User: The surface this nanobody covers is a patch of strands and flanking loops on a PilZ domain-containing protein from Bacillales.

Target: MLYKRTEYFRYTFGEPLEAEFRIFKAEGQSNPGECKMLDLSPGGAKLYSTYDIPVGQRDVRLSLKFTVYNYPLDIYGKVLWKKPFNQGHMYGFEFEEDRKLGELIIGELKLRRRAEADAER

Starting nanobody: EVQLVESGGGLVQPGGSLTLSCAASGFSVRYSTMAWYRQAPGKKRELVAGIASGSLISYMDSVKGRFTISRDNAKNSVYLQMNSLRAEDTAVYYCATDSWGIFSPDQVWGQGTLVTVSS

Predicted complex (target, then binder):
Amino acid sequence: MLYKRTEYFRYTFGEPLEAEFRIFKAEGQSNPGECKMLDLSPGGAKLYSTYDIPVGQRDVRLSLKFTVYNYPLDIYGKVLWKKPFNQGHMYGFEFEEDRKLGELIIGELKLRRRAEADAER
Amino acid sequence: EVQLVESGGGLVQPGGSLTLSCAASGFSVRYSTMAWYRQAPGKKRELVAGIASGSLISYMDSVKGRFTISRDNAKNSVYLQMNSLRAEDTAVYYCATDSWGIFSPDQVWGQGTLVTVSS
Repeated sequence: MLYKRTEYFRYTFGEPLEAEFRIFKAEGQSNPGECKMLDLSPGGAKLYSTYDIPVGQRDVRLSLKFTVYNYPLDIYGKVLWKKPFNQGHMYGFEFEEDRKLGELIIGELKLRRRAEADAER
Repeated sequence: EVQLVESGGGLVQPGGSLTLSCAASGFSVRYSTMAWYRQAPGKKRELVAGIASGSLISYMDSVKGRFTISRDNAKNSVYLQMNSLRAEDTAVYYCATDSWGIFSPDQVWGQGTLVTVSS
């Protein structure tokens, strides 16, 4: 196992962050589904969901909505892999490349870390 | 470098108990998804129990109520308490972590510890 550069600043949530996904296909979009975010980096996230999300299908695009600290994010991407876990699956979710998005994620994570450190005093 | 070392396997009679331990080095179990897998001869390796961040814990159906996964952050270790053991629990048990990557499901594995349940 090796780190990739986009996982260099990976943050693991102490409690999984609530998030919402939608699936976009040629024939339309899904209703929103719930998931939990375990890890977040500027380039992707590790998710858990009881919904069965497709992996490796062409013309399938997902959006992921979540808030790290203050700024609601709505990010397009794709699921790279899934593994059974609990009553659902763990998923690796890769964001579509967007430099401003990566910087926004890093900024929100810094704010969250600061707030968590202050609360532990 | 990341290492996982399992211990606590052995021979036990049906209905007995064992505690498996997994000592981790090179990373913190506190912030990692940790899991126990098992593999019986001629069978696929299967997830037995997992513990992710927060309170998210997974068990395979056949071990629910009998096995308990736990984590000790101070000792950087993960445990599997196995009670009411059955012959079908006989397998090599592996500790694994997949906290290295969002982009790959690759895992680091320990060497395994053999559990034999036999009268």

How should I read its variants?

Expert: Every structure and binding effect is computed, with no assay behind it. Each variant is compared with the baseline, the best design so far. Numbering runs sequentially along each chain and follows no antibody scheme.

User: Characterise the binding outcome of G101N with P105S, in CDR3.

Expert: Gly101 grazes target Glu7, Arg10, Lys46 and Trp81, while the binder's Pro105 rests on target Trp81 and Lys83. Predicted binding is essentially unchanged, so the baseline stays. Ser105 keeps that packing and a backbone hydrogen bond to target Lys83, which may explain the tolerance, although the binder's Ile102 loses some contacts.

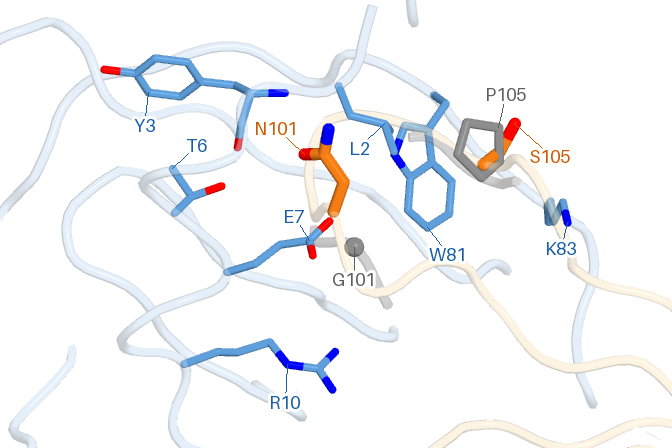
P105S and G101N near target Glu7, Trp81 and Lys83, with old side chains gray, new ones orange and target residues blue. The close-ups each come from a single predicted structure, whose polar contacts are dashed; the text follows the consensus of the predictions, so the two can differ.

User: Describe the consequence of I102K with F103K.

Expert: In CDR3, Ile102 sits against target residues including Arg10, Leu40 and Ala45, and Phe103 against a patch including target Gly43, Leu80 and Glu94. The predicted consequence is decline. The variant cannot be placed reliably, though charged lysines plausibly suit these close-packed sites poorly.

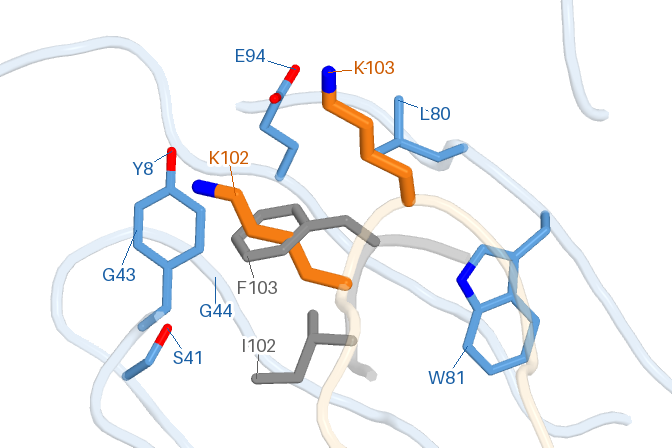
I102K and F103K near target Gly44, Leu80, Trp81 and Glu94.

User: How should W100D with G101N rank against the baseline?

Expert: Trp100 and Gly101 make only glancing contacts, including with target Glu7 and Arg10. The variant is predicted to rank above the baseline and replaces it. Asp100 brushes target Arg10, and Asn101 has no steady partner. Elsewhere, binder Ala52 meets target Phe85 and binder Asp98 forms a salt bridge with target Lys83, while CDR3 loses contacts with target Glu7. Shedding an underused bulky ring may let the loop settle, but W100D is not tested alone.

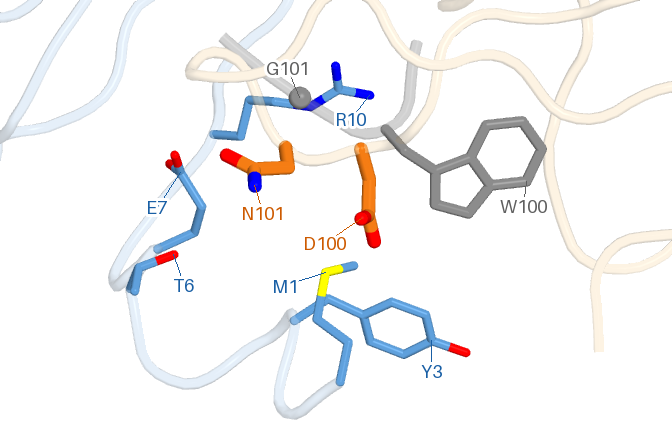
W100D and G101N near target Glu7 and Arg10.

User: What does F103D do to binding?

Expert: Phe103 now lies against target Gly43, Gly44, Leu80 and Glu94. Predicted binding is severely impaired. Aspartate keeps only the packing with target Leu80 and brings a negative charge near Glu94. Lost nonpolar surface and repulsion probably both contribute.

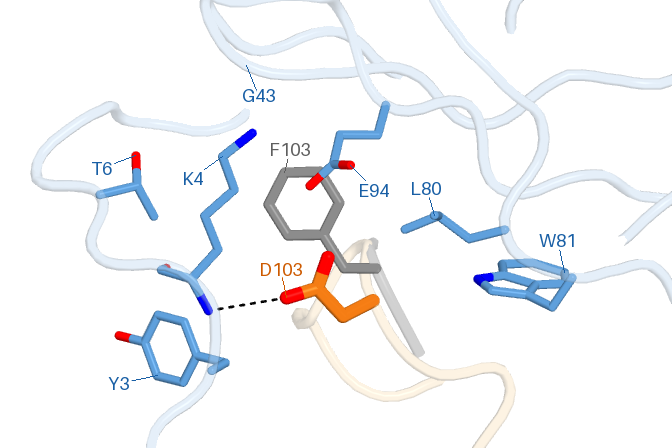
F103D near target Gly43, Leu80 and Glu94.

User: What is the consequence of L56Q with F103W?

Expert: Leu56 in CDR2 leans on target Tyr48 and Phe85, and Phe103 covers the patch around target Leu80. A steep decline is predicted, with no dependable bound arrangement. Glutamine may suit the aromatic neighbours poorly, or tryptophan may be too large, but the effects cannot be separated.

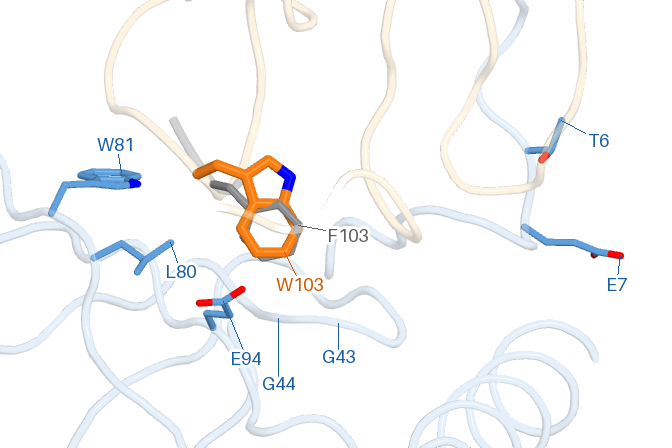
F103W near target Gly43, Leu80 and Glu94.

User: Where does G50Y with A52S rank?

Expert: Both CDR2 residues face target Phe85, Gly50 lightly and Ala52 snugly. The prediction falls far below the baseline. There is no trustworthy pose to inspect, though added bulk or polarity beside that ring could be responsible.

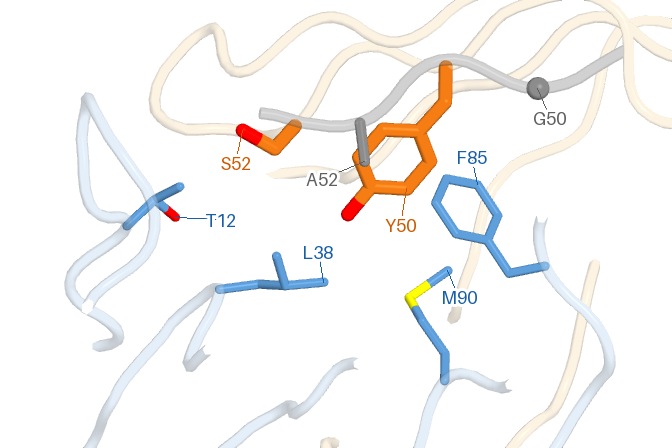
G50Y and A52S near target Leu38, Phe85 and Met90.

User: Characterise binding after D100A with F103L.

Expert: Asp100 only skims target Arg10, while Phe103 contacts target Gly43, Gly44, Leu80 and Glu94. Predicted binding improves, and this becomes the baseline. Leu103 retains target Leu80 and Glu94. The binder's Ala100 and Ser99 gain backbone hydrogen bonds to target Arg10, and its Asn101 meets target Glu7. Smaller nonpolar side chains may seat the loop better, though the credit belongs to the pair.

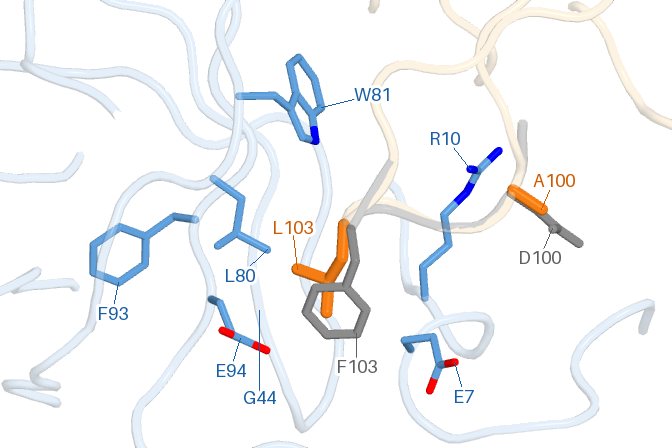
F103L and D100A near target Arg10, Leu80 and Glu94.

User: Sum up the effect of G54K with L56W.

Expert: In CDR2, Gly54 shares a backbone-to-backbone hydrogen bond with target Gly14, and Leu56 touches target Tyr48 and Phe85. A large decline is computed, and the nanobody's placement becomes uncertain. The larger side chains may obstruct the loop's close approach.

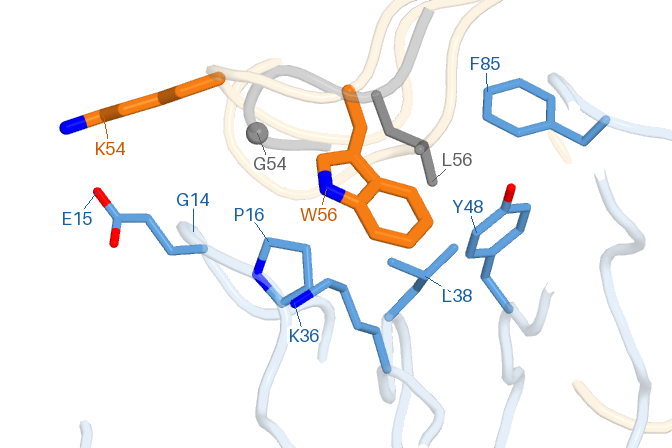
L56W and G54K near target Gly14, Tyr48 and Phe85.

User: How does I57Y compare with the baseline?

Expert: Ile57 in CDR2 has only faint contact with target Phe85 and Asn86. The variant ranks higher in predicted binding and is carried forward. Tyrosine touches those residues just as faintly, so its own contacts do not explain the gain.

The effect may be indirect. Binder Thr33 gains a hydrogen bond to target Lys46, binder Ser53 one to the backbone of target Phe13, and binder Ile102 packs against target Leu40. Meanwhile, the binder's Tyr31, Asp98 and Ala100 lose their respective interactions with target Thr12, Lys83 and Arg10.

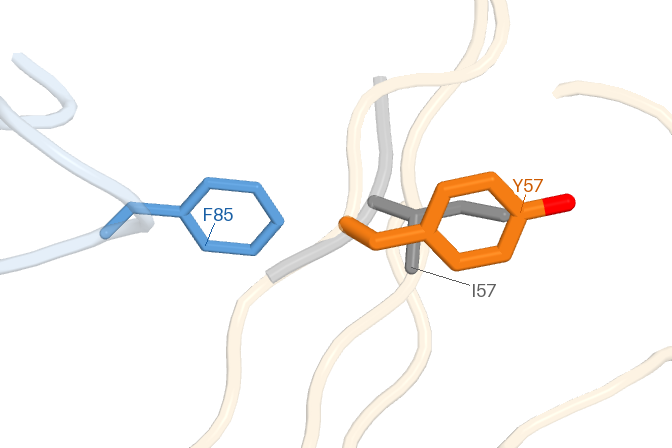
I57Y beside target Phe85.

User: What happens to binding with I51R and D98E?

Expert: Ile51 in CDR2 grazes target Phe85, and Asp98 in CDR3 now forms a salt bridge with target Lys46. Predicted binding is impaired. Arg51 remains marginal. Glu98 bridges to both target Arg10 and Lys46 but nears the like-charged Asp39, and the binder loses packing on target Gly14 and Pro16. Those costs may outweigh the extra salt bridge.

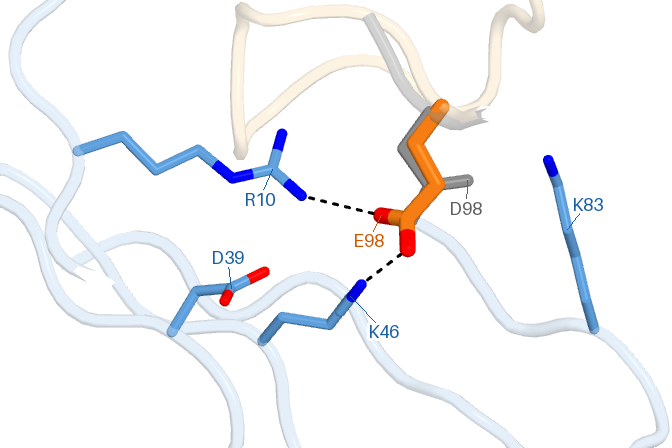
D98E near target Arg10, Asp39 and Lys46.

User: And the consequence of I51L with N101W?

Expert: Ile51 brushes target Phe85, and Asn101 now rests on target Tyr8. The prediction is a decline. Leu51 stays peripheral, while Trp101 reaches target Tyr3, Lys4 and Glu7 instead of Tyr8. The binder also regains bonds to target Lys83 and Arg10, so the contacts offer no clear explanation.

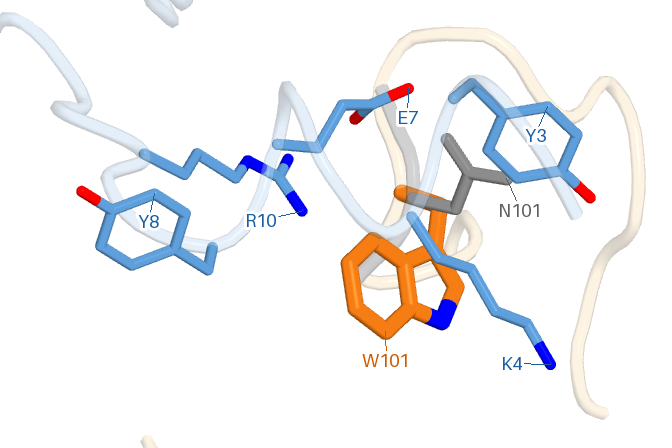
N101W near target Tyr3, Lys4, Glu7 and Tyr8.

User: Where would T33W with N101V stand?

Expert: Thr33 in CDR1 hydrogen-bonds to target Lys46, and Asn101 contacts target Tyr8. Modelled binding is far below the baseline. Trp33 trades the hydrogen bond for packing on target Phe85 and Met90, while Val101 scarcely reaches target Tyr8 and Arg10. The new nonpolar contact apparently cannot make up for what is lost.

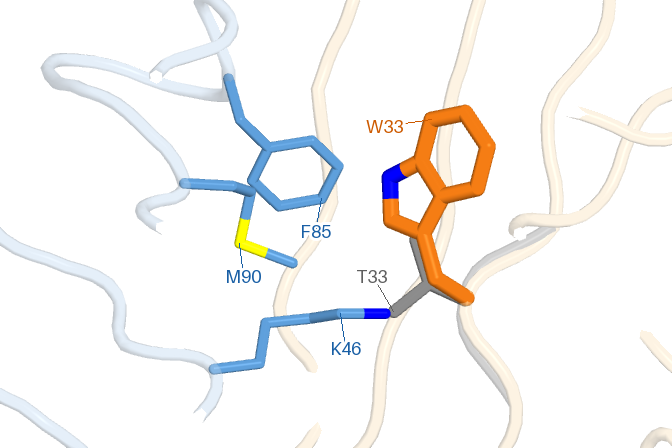
T33W near target Lys46, Phe85 and Met90.

User: Characterise the outcome of A100D with L103F.

Expert: Ala100 lightly touches target Tyr8 and Arg10, and Leu103 sits on target Leu80 and Glu94. Restoring the earlier residues impairs predicted binding. Asp100 makes a backbone hydrogen bond to target Arg10, and Phe103 spreads onto target Arg5, Glu7 and Gly43. However, binder Thr33 loses its bond to target Lys46 and binder Ile102 leaves target Leu40, suggesting that the wider contact disturbs the fit elsewhere.

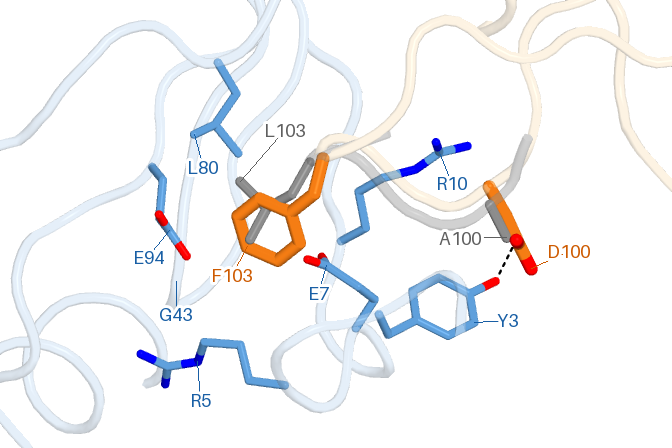
L103F and A100D near target Arg5, Arg10, Leu80 and Glu94.

User: Briefly, what follows from G54K with A100D?

Expert: Gly54 now only skirts target Gly14, Glu15 and Pro16, and Ala100 grazes target Tyr8 and Arg10. A decline is expected. Lys54 finds no firm partner, while Asp100 forms a salt bridge with target Arg5. Despite other added contacts, binder Ser53 loses its hydrogen bond to target Phe13, perhaps because replacing the adjacent glycine restricts the loop.

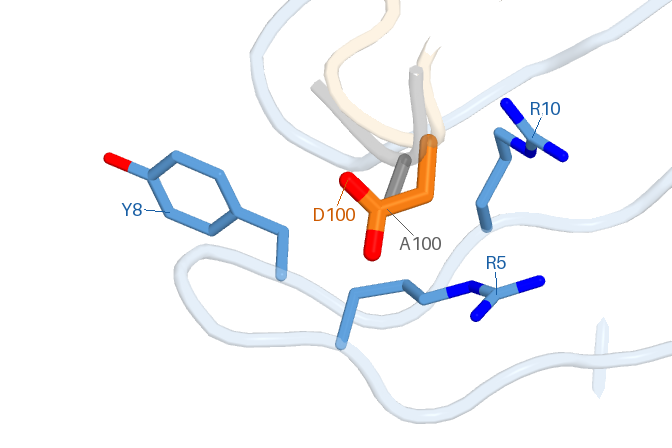
A100D near target Arg5, Tyr8 and Arg10.

User: How should S53D with N101S be ranked?

Expert: Ser53 in CDR2 hydrogen-bonds to the backbone of target Phe13 and packs against Pro16, while the binder's Asn101 meets target Tyr8. The predicted rank is far below the baseline. Asp53 touches target Pro16 and Leu38 but loses the hydrogen bond and approaches target Asp39. Ser101 makes only slight contact. Exchanging a hydroxyl donor for a repelled carboxylate is a likely cause, though it is not isolated.

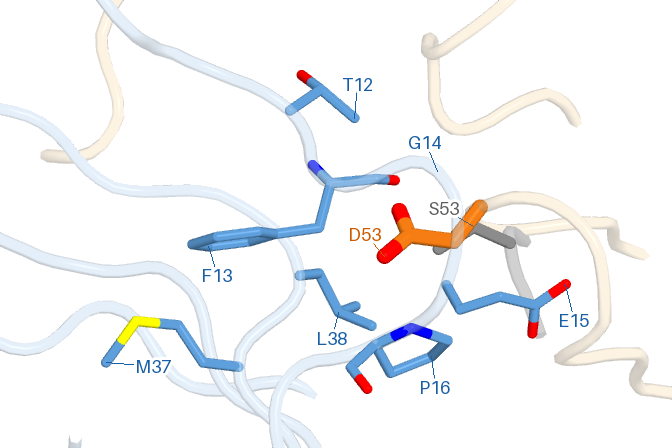
S53D near target Phe13, Pro16 and Leu38.

User: How does binding respond to N101D with L103F?

Expert: Asn101 lies against target Tyr8, and Leu103 against target Leu80 and Glu94. Computed binding is impaired. Asp101 has no stable contact, and although Phe103 adds target Gly43 and Gly44, binder Ile102 again loses target Leu40. That recurring loss hints that the ring displaces its neighbour.

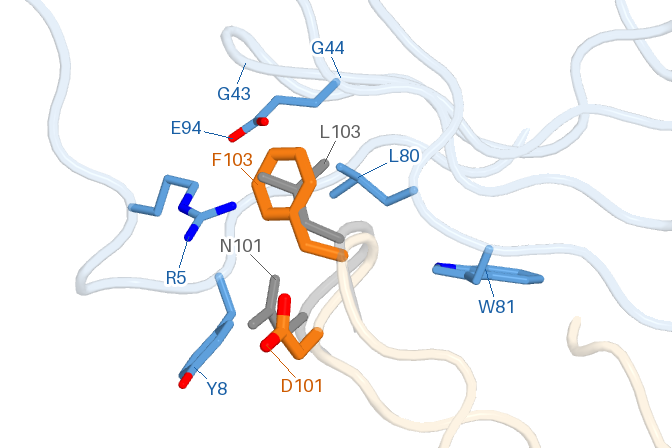
L103F and N101D near target Tyr8, Gly43, Leu80 and Glu94.

User: Describe the consequence of S53D with S99D.

Expert: Ser53 engages target Phe13 and Pro16, and Ser99 in CDR3 bonds through its backbone to target Arg10. A sharp decline is predicted. Asp99 keeps that bond, whereas Asp53 again loses its bond to target Phe13 and lies near target Asp39. Both variants containing S53D fare very poorly, which points toward that mutation without proving it.

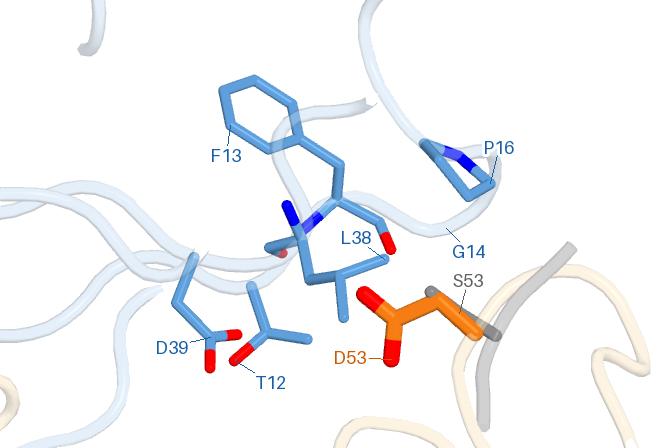
S53D near target Phe13, Pro16 and Asp39.

User: Which design is best overall?

Expert: The one carrying I57Y, W100A, G101N and F103L relative to the start, which it far surpasses in predicted binding. Its interface is modelled with confidence.

Final nanobody: EVQLVESGGGLVQPGGSLTLSCAASGFSVRYSTMAWYRQAPGKKRELVAGIASGSLYSYMDSVKGRFTISRDNAKNSVYLQMNSLRAEDTAVYYCATDSANILSPDQVWGQGTLVTVSS

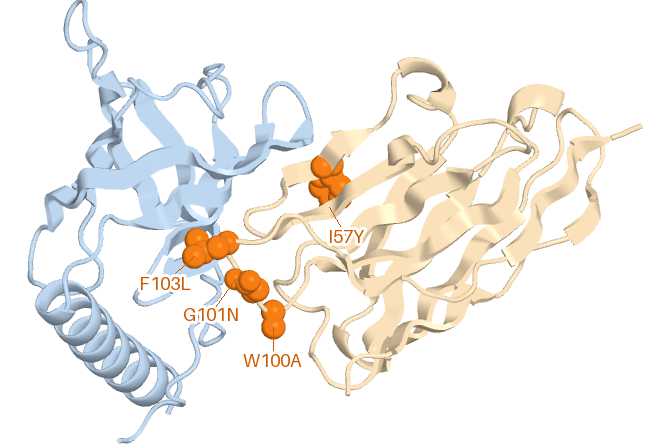
The whole final complex, with the target pale blue, the binder pale orange and side chains that differ from the start as orange spheres.

User: What does this target want from a binder?

Expert: The predictions favor a nonpolar CDR3 core: binder Ile102 against target Leu40, Gly44 and Ala45, binder Leu103 on target Leu80 and Glu94, and binder Pro105 on target Trp81, where serine also appears tolerated. Beside that core, they favor a small Ala100 and a neutral, polar Asn101 on the binder.

Polar contacts surround it, with binder Thr33 and Asp98 engaging target Lys46 and the backbone of binder Ser99 holding target Arg10. In CDR2, the short hydroxyl side chains of Ser53 and Ser58 bond to the target's backbone at Phe13 and Asn86. The preferred binder also stays small at 50, 52 and 54, keeps Leu56 against target Tyr48, and has tyrosine at 57, whose benefit seems indirect.

The predictions disfavor acidic side chains close to target Asp39 or Glu94, lysines in the CDR3 core, and added bulk at binder positions 33, 50, 54 and 56. Most of these warnings come from paired mutations, so the individual blame is uncertain. Several variants gain contacts yet rank lower, suggesting that preserving the existing fit matters more than touching additional residues.